Side-chain replacements in a nanobody against an Actinomycetes cupin

The target was a cupin domain-containing protein from Actinomycetes.

Target sequence: MQSLVSMSFAEPTEIREFPHGRLELFDLHGSAVGRFVLEPGWHWSRDVAPLAGTETCQQRHVAYLVSGNLHVSMNDGAYGVVKSGEVIHIEPGHDAWTVGEETVTVLDFADVATYAVDSAALRAAR

Starting nanobody, numbered sequentially along the chain: EVQLVESGGGVVQPGGSLRLSCAASGSSVRDNLMAWYRQAPGKQRELVALIYSNGNTDSADSVKGRFTISRVNAKDTVYLQMNSLRPEDTALYYCYMQRFGPYTNYMYWGQGTLVTVSS

Structure prediction before any mutation:
Amino acid sequence: MQSLVSMSFAEPTEIREFPHGRLELFDLHGSAVGRFVLEPGWHWSRDVAPLAGTETCQQRHVAYLVSGNLHVSMNDGAYGVVKSGEVIHIEPGHDAWTVGEETVTVLDFADVATYAVDSAALRAAR
Amino acid sequence: EVQLVESGGGVVQPGGSLRLSCAASGSSVRDNLMAWYRQAPGKQRELVALIYSNGNTDSADSVKGRFTISRVNAKDTVYLQMNSLRPEDTALYYCYMQRFGPYTNYMYWGQGTLVTVSS
């Protein structure tokens, strides 16, 4: 077993596409890192919810916003715009959409392996 | 057709104030996200301040405490009050509207109004 593993962002393990964007997954010996590329016009509740089978995103995020501006709204009523250069923690239960005409790129260090996977299928597979 | 027309730009000394206006037609400022962007020579266009449809606002760190976005829904007009102006605030200021659609979002820009801060 290797005690040190590295990967290039040029070689994702998996690419998971949805309207107006994609998630690139990087498997680092069971630690999943993601790079989201979210184009202008992207909106989670319109573009991802049909794939996830939930009304809001149930993924925890611990992430760095590389570029763009991203609106995030929480089910508890909190909301704001995450700006380029900021680190963020987002609990399950949120919606999000891109602000403006700049592509939003996010590096996510929470375990995102099940992002945009049907939650009913995940429960059945337990 | 959505149109955004900015006004209020000009030349001002450091420490001075200006108020920019953006008159919207073809869609309501109440129902959409409205924002001000700016572009200085040789730089990328950057978000300055925004106002949500519910009236809540946010702004770039570089202008917090100095610039205030507001709107008057009955006039379909958005404002940017710019106080304590600095030379680095010199830029072409653009009004922006983001309208949400069922399949994509629609983005509209004004032509811009120039703000010059110099002694």

Every structure and effect reported here was predicted by computer, not measured.

The first mutant carried the nanobody replacements Tyr103Asp and Thr104Asp in CDR3, and its predicted affinity was far lower than that of the starting design. The Tyr103 backbone had hydrogen-bonded to target Arg46, while Thr104 had only grazed target His20, Gly41 and Arg46. The mutant could not be placed reliably, leaving the cause unclear.

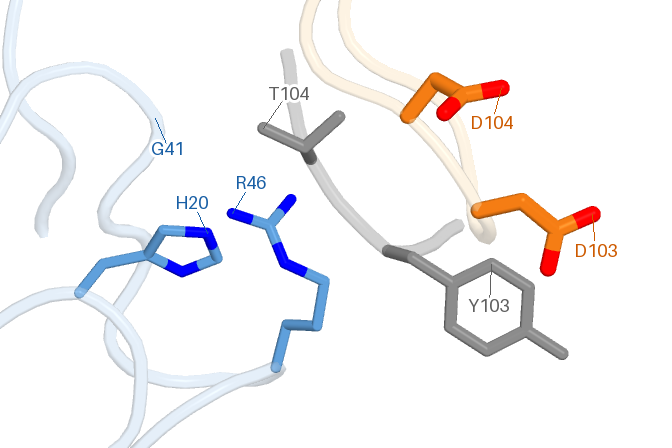
Tyr103Asp and Thr104Asp overlaid on the earlier pose, with old side chains gray, new ones orange and target His20, Gly41 and Arg46 blue. The close-ups each come from a single predicted structure, whose polar contacts are dashed; a bond that most other predictions lack is treated as absent in the text.

The Tyr103Asp and Asn105Asp mutant, set against the starting design, was predicted to bind far more strongly and became the running best. Position 103 kept its backbone bond to target Arg46. Position 105 still rested on target Gly41, but its hydrogen bond to Arg46 became a salt bridge, and nanobody Thr104 gained a hydrogen bond to target His20. Charge pairing plausibly outweighed the CDR2 contacts lost with target Tyr79, Val81 and Lys83, though neither replacement was tested alone.

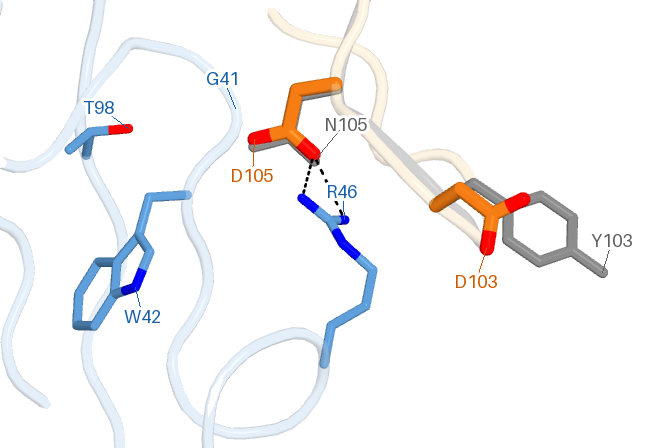
Tyr103Asp and Asn105Asp beside target Gly41, Trp42 and Arg46.

With Tyr52Phe in CDR2 and Asp103Gly, predicted binding weakened relative to the running best. Phe52 still lay against target His71, Tyr79 and Trp97 but lacked the hydroxyl to bond with His71. Gly103 lost the backbone bond to target Arg46, perhaps through added flexibility. Either loss could have mattered.

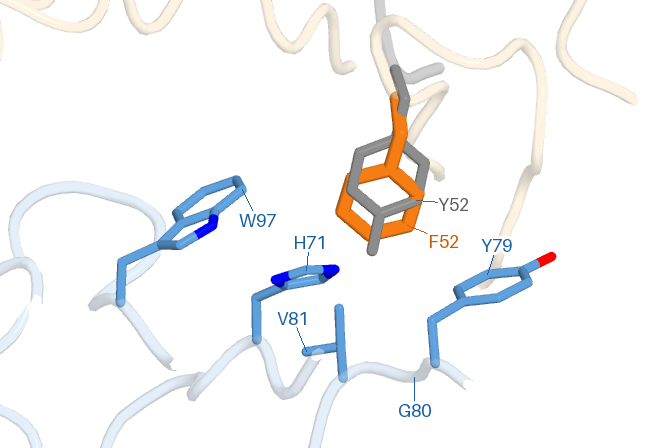
Tyr52Phe among target His71, Tyr79 and Trp97.

Modelling suggested that Leu33Tyr in CDR1 with Thr104Gln greatly hindered recognition. Tyr33 touched target Trp97 as leucine had, while Gln104 met target His20 without threonine's hydrogen bond. Despite some new contacts elsewhere, nanobody Gln98 lost its bond to the target Gly100 backbone, so the larger residues may have shifted the fit.

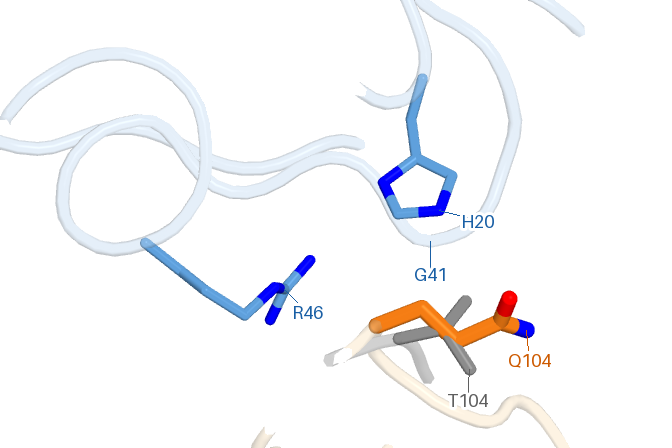
Thr104Gln near target His20, Gly41 and Arg46.

For Asp105His and Met107Asn in CDR3, computed affinity was lower than for the running best. His105 reached target Trp97 and hydrogen-bonded to target His43, but gave up the Arg46 salt bridge. Asn107 touched target Glu101 without reaching Pro40 as methionine had. The new contacts apparently could not make up for lost charge pairing and nonpolar contact.

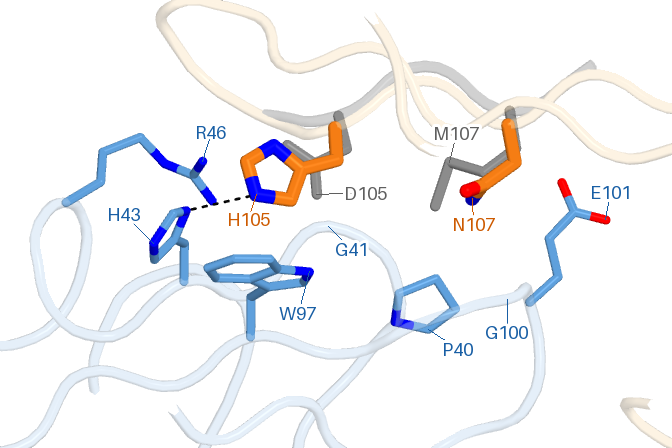
Asp105His and Met107Asn with target Pro40, His43, Arg46 and Glu101.

The Tyr52Phe and Asp105Glu mutant was a far weaker predicted binder than the running best, with no dependable placement. Phenylalanine removed the hydroxyl that had bonded to target His71. Glutamate kept the negative charge, though its extra length may have suited target Arg46 poorly.

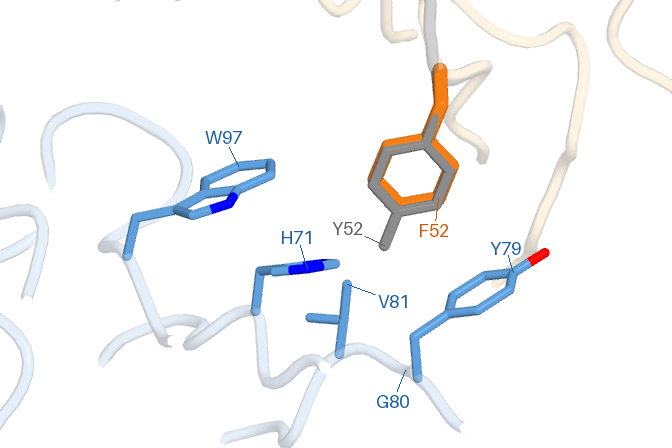
Tyr52Phe overlaid on the earlier pose beside target His71, Tyr79 and Trp97.

With Asp58Glu in CDR2 and Tyr96Leu in CDR3, predicted binding fell sharply. Asp58 had only brushed target Gly80, Val81 and Lys83, whereas Tyr96 had lain on target Gly100 and hydrogen-bonded to its backbone. Leucine's side chain cannot make that bond, which made it the likelier culprit, but the mutant's orientation was uncertain.

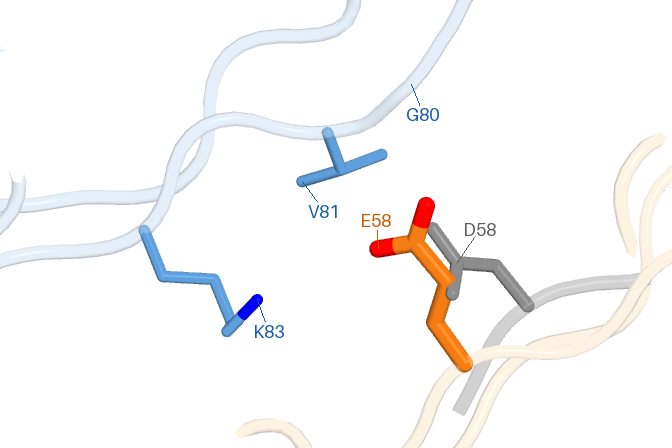
Asp58Glu beside target Gly80, Val81 and Lys83.

The calculations indicated that Gln98Phe and Met107Trp in CDR3 severely impaired recognition. Gln98 had hydrogen-bonded to the backbone of target Thr98 and Gly100, and Met107 had rested against target Pro40 and Glu101. No trustworthy complex emerged, but lost bonds and added bulk were both plausible causes.

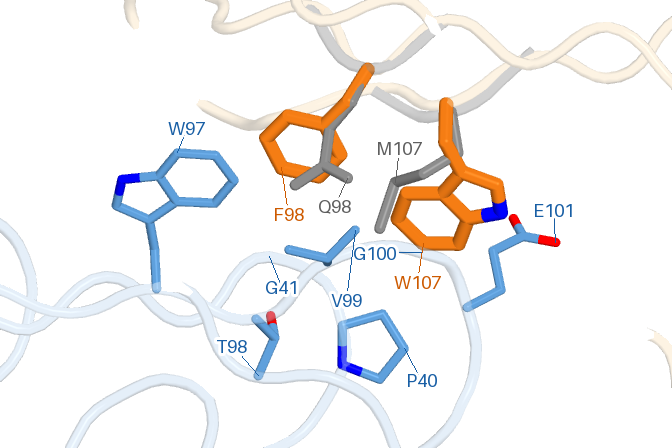
Gln98Phe and Met107Trp overlaid on the earlier pose near target Pro40, Thr98, Gly100 and Glu101.

For Tyr52Asn and Asp103Leu, expected affinity was far below that of the running best, and the binding geometry was unresolved. Asparagine removed the ring that had met target His71, Tyr79 and Trp97, while leucine removed a negative charge near target Arg46. Both may have contributed.

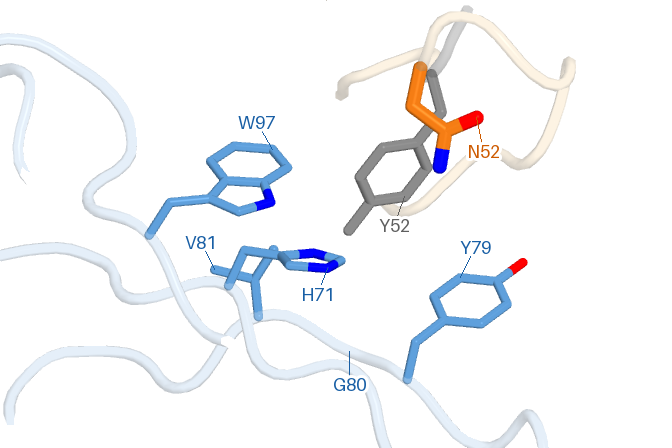
Tyr52Asn overlaid on the earlier pose among target His71, Tyr79 and Trp97.

The mutant with Ser59Ile in CDR2 and Phe100Ile in CDR3 was predicted to bind about as well as the running best, and was not kept. Ile59 lost serine's marginal contact with target Lys83. Ile100 retained target Trp97 but let go of His43, suggesting that an aliphatic group could serve here. Elsewhere, a regained salt bridge from nanobody Asp58 to Lys83 may have offset Thr104's lost bond to target His20.

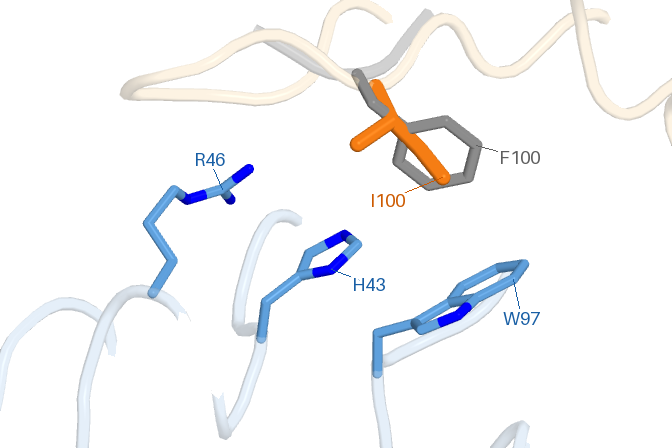
Phe100Ile near target His43, Arg46 and Trp97.

With Phe100Tyr and Met107Arg, computed binding weakened greatly. Both replacements added polarity where nonpolar side chains had met the target, Phe100 at target His43 and Trp97, and Met107 at target Pro40 and Glu101. Arginine might have paired with Glu101, but no reliable arrangement emerged to support that.

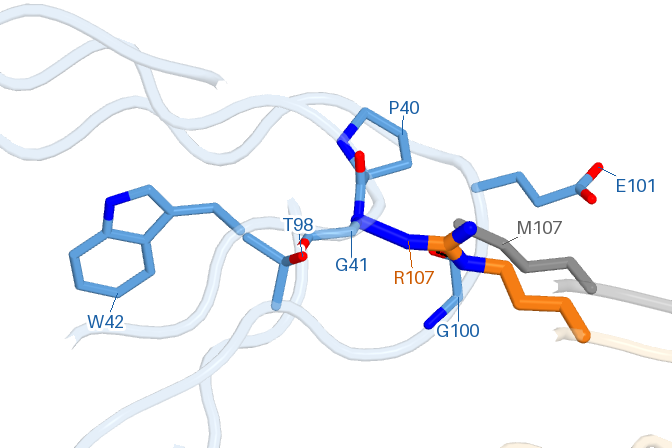
Met107Arg beside target Pro40, Gly100 and Glu101.

Modelling suggested that Tyr52Phe with Thr104Leu hindered recognition. Phe52 lost the bond to target His71 and exchanged target Trp97 for Val81. Leu104 leaned on target His20 and Gly41 without a hydrogen bond. Nanobody Leu33 and Phe100 also left Trp97, so uncovering that ring may have added to the cost.

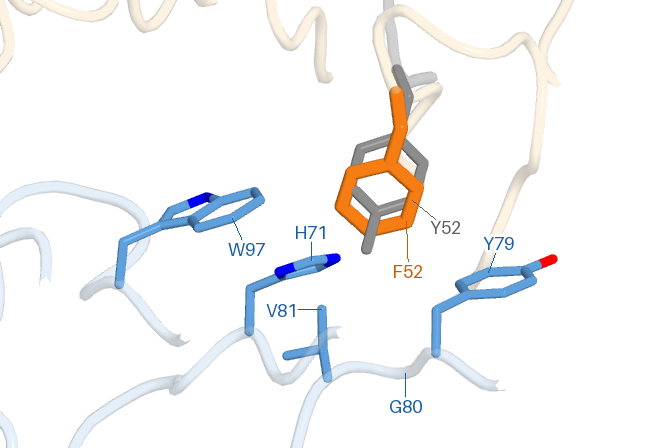
Tyr52Phe with target His71, Tyr79, Val81 and Trp97.

For Phe100Tyr and Thr104Tyr, predicted affinity was far lower than for the running best. Tyr100 kept target His43 but lost Trp97, and Tyr104 traded the bond to target His20 for contact with Gly41. The loop probably accommodated these larger residues poorly, although their effects could not be separated.

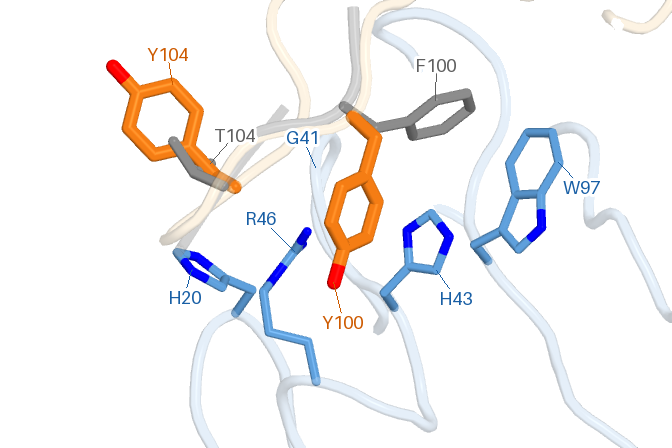
Phe100Tyr and Thr104Tyr near target His20, Gly41, His43 and Trp97.

The Gln98Asn and Phe100Arg mutant, compared with the running best, was modelled as a much weaker binder and had no credible placement. Asparagine may have been too short to reach the backbone of target Thr98 and Gly100. Arginine put a charge where phenylalanine had covered target His43 and Trp97.

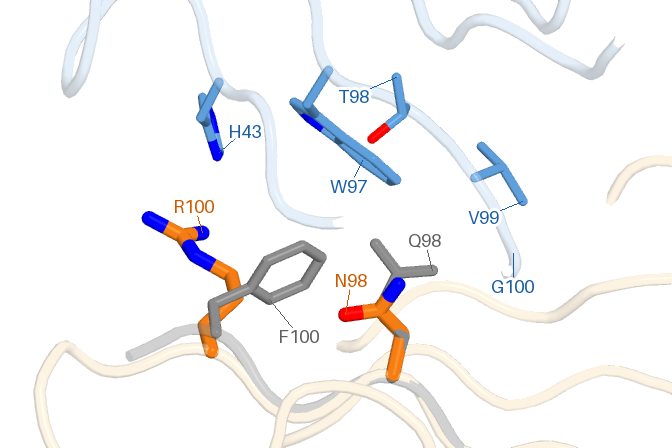
Gln98Asn and Phe100Arg overlaid on the earlier pose beside target His43, Trp97, Thr98 and Gly100.

With Arg30Ser and Leu33Val in CDR1, predicted binding improved, and this mutant became the running best. Position 30 made no persistent target contact before or after, and Val33 kept leucine's contact with target Trp97. Nanobody Gln98 now also touched Trp97, Asp58 met target Val81, and the Thr57 backbone bonded to target Tyr79. The smaller valine may have let its neighbours settle closer, but Arg30Ser could also have contributed.

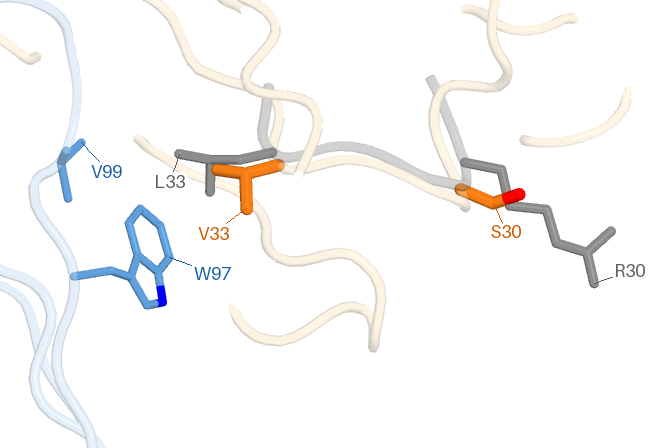
Arg30Ser and Leu33Val with target Trp97 and Val99.

The calculations suggested that Tyr52Leu with Met107Gln strongly hindered recognition relative to the new running best. Leucine lacked the ring and hydroxyl that had engaged target His71, Tyr79 and Trp97, and glutamine offered a polar amide where methionine had met target Pro40. Either could explain the drop, but the new contacts could not be assigned.

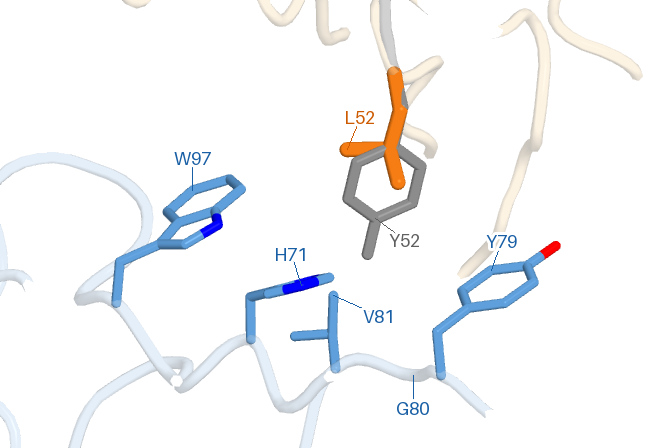
Tyr52Leu overlaid on the earlier pose near target His71, Tyr79 and Trp97.

The best design overall carried Arg30Ser, Leu33Val, Tyr103Asp and Asn105Asp, and was predicted to bind far better than the starting nanobody.

Final sequence: EVQLVESGGGVVQPGGSLRLSCAASGSSVSDNVMAWYRQAPGKQRELVALIYSNGNTDSADSVKGRFTISRVNAKDTVYLQMNSLRPEDTALYYCYMQRFGPDTDYMYWGQGTLVTVSS

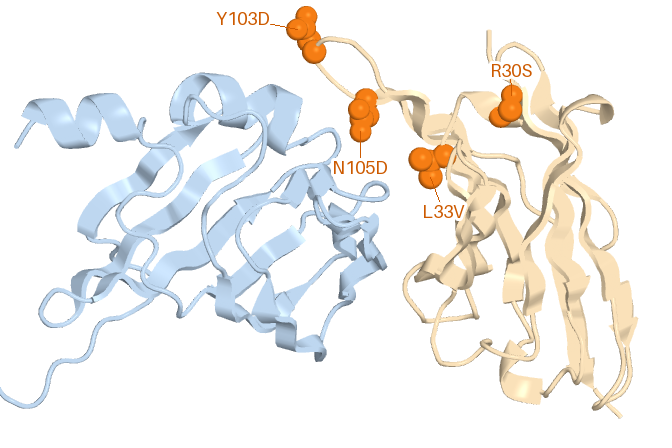
The whole final complex, with the target pale blue, the nanobody pale orange and the replaced side chains as orange spheres.

The predictions favored aspartates at nanobody positions 103 and 105, engaging target Arg46 through a backbone bond and a salt bridge respectively. Against target Trp97 they favored hydrophobic side chains: a compact valine at 33, accompanied by Ser30, and phenylalanine at 100, where isoleucine appeared tolerable. They also favored keeping Tyr52 for its ring and its bond to target His71, Tyr96 and Gln98 for bonds to the target backbone around Gly100, a small polar Thr104 beside target His20, and a flexible, nonpolar Met107 against target Pro40 and Glu101.

The predictions argued against replacing Tyr52, Tyr96, Gln98, Thr104 or Met107, against histidine or glutamate at 105, against tyrosine at 33, and against tyrosine or arginine at 100. Acidity alone was not enough near target Arg46, since Asp103 fared very well with Asp105 and very poorly with Asp104. Because replacements always came in pairs, these preferences remained inferences, best supported at the repeatedly varied positions 52, 100, 104 and 107.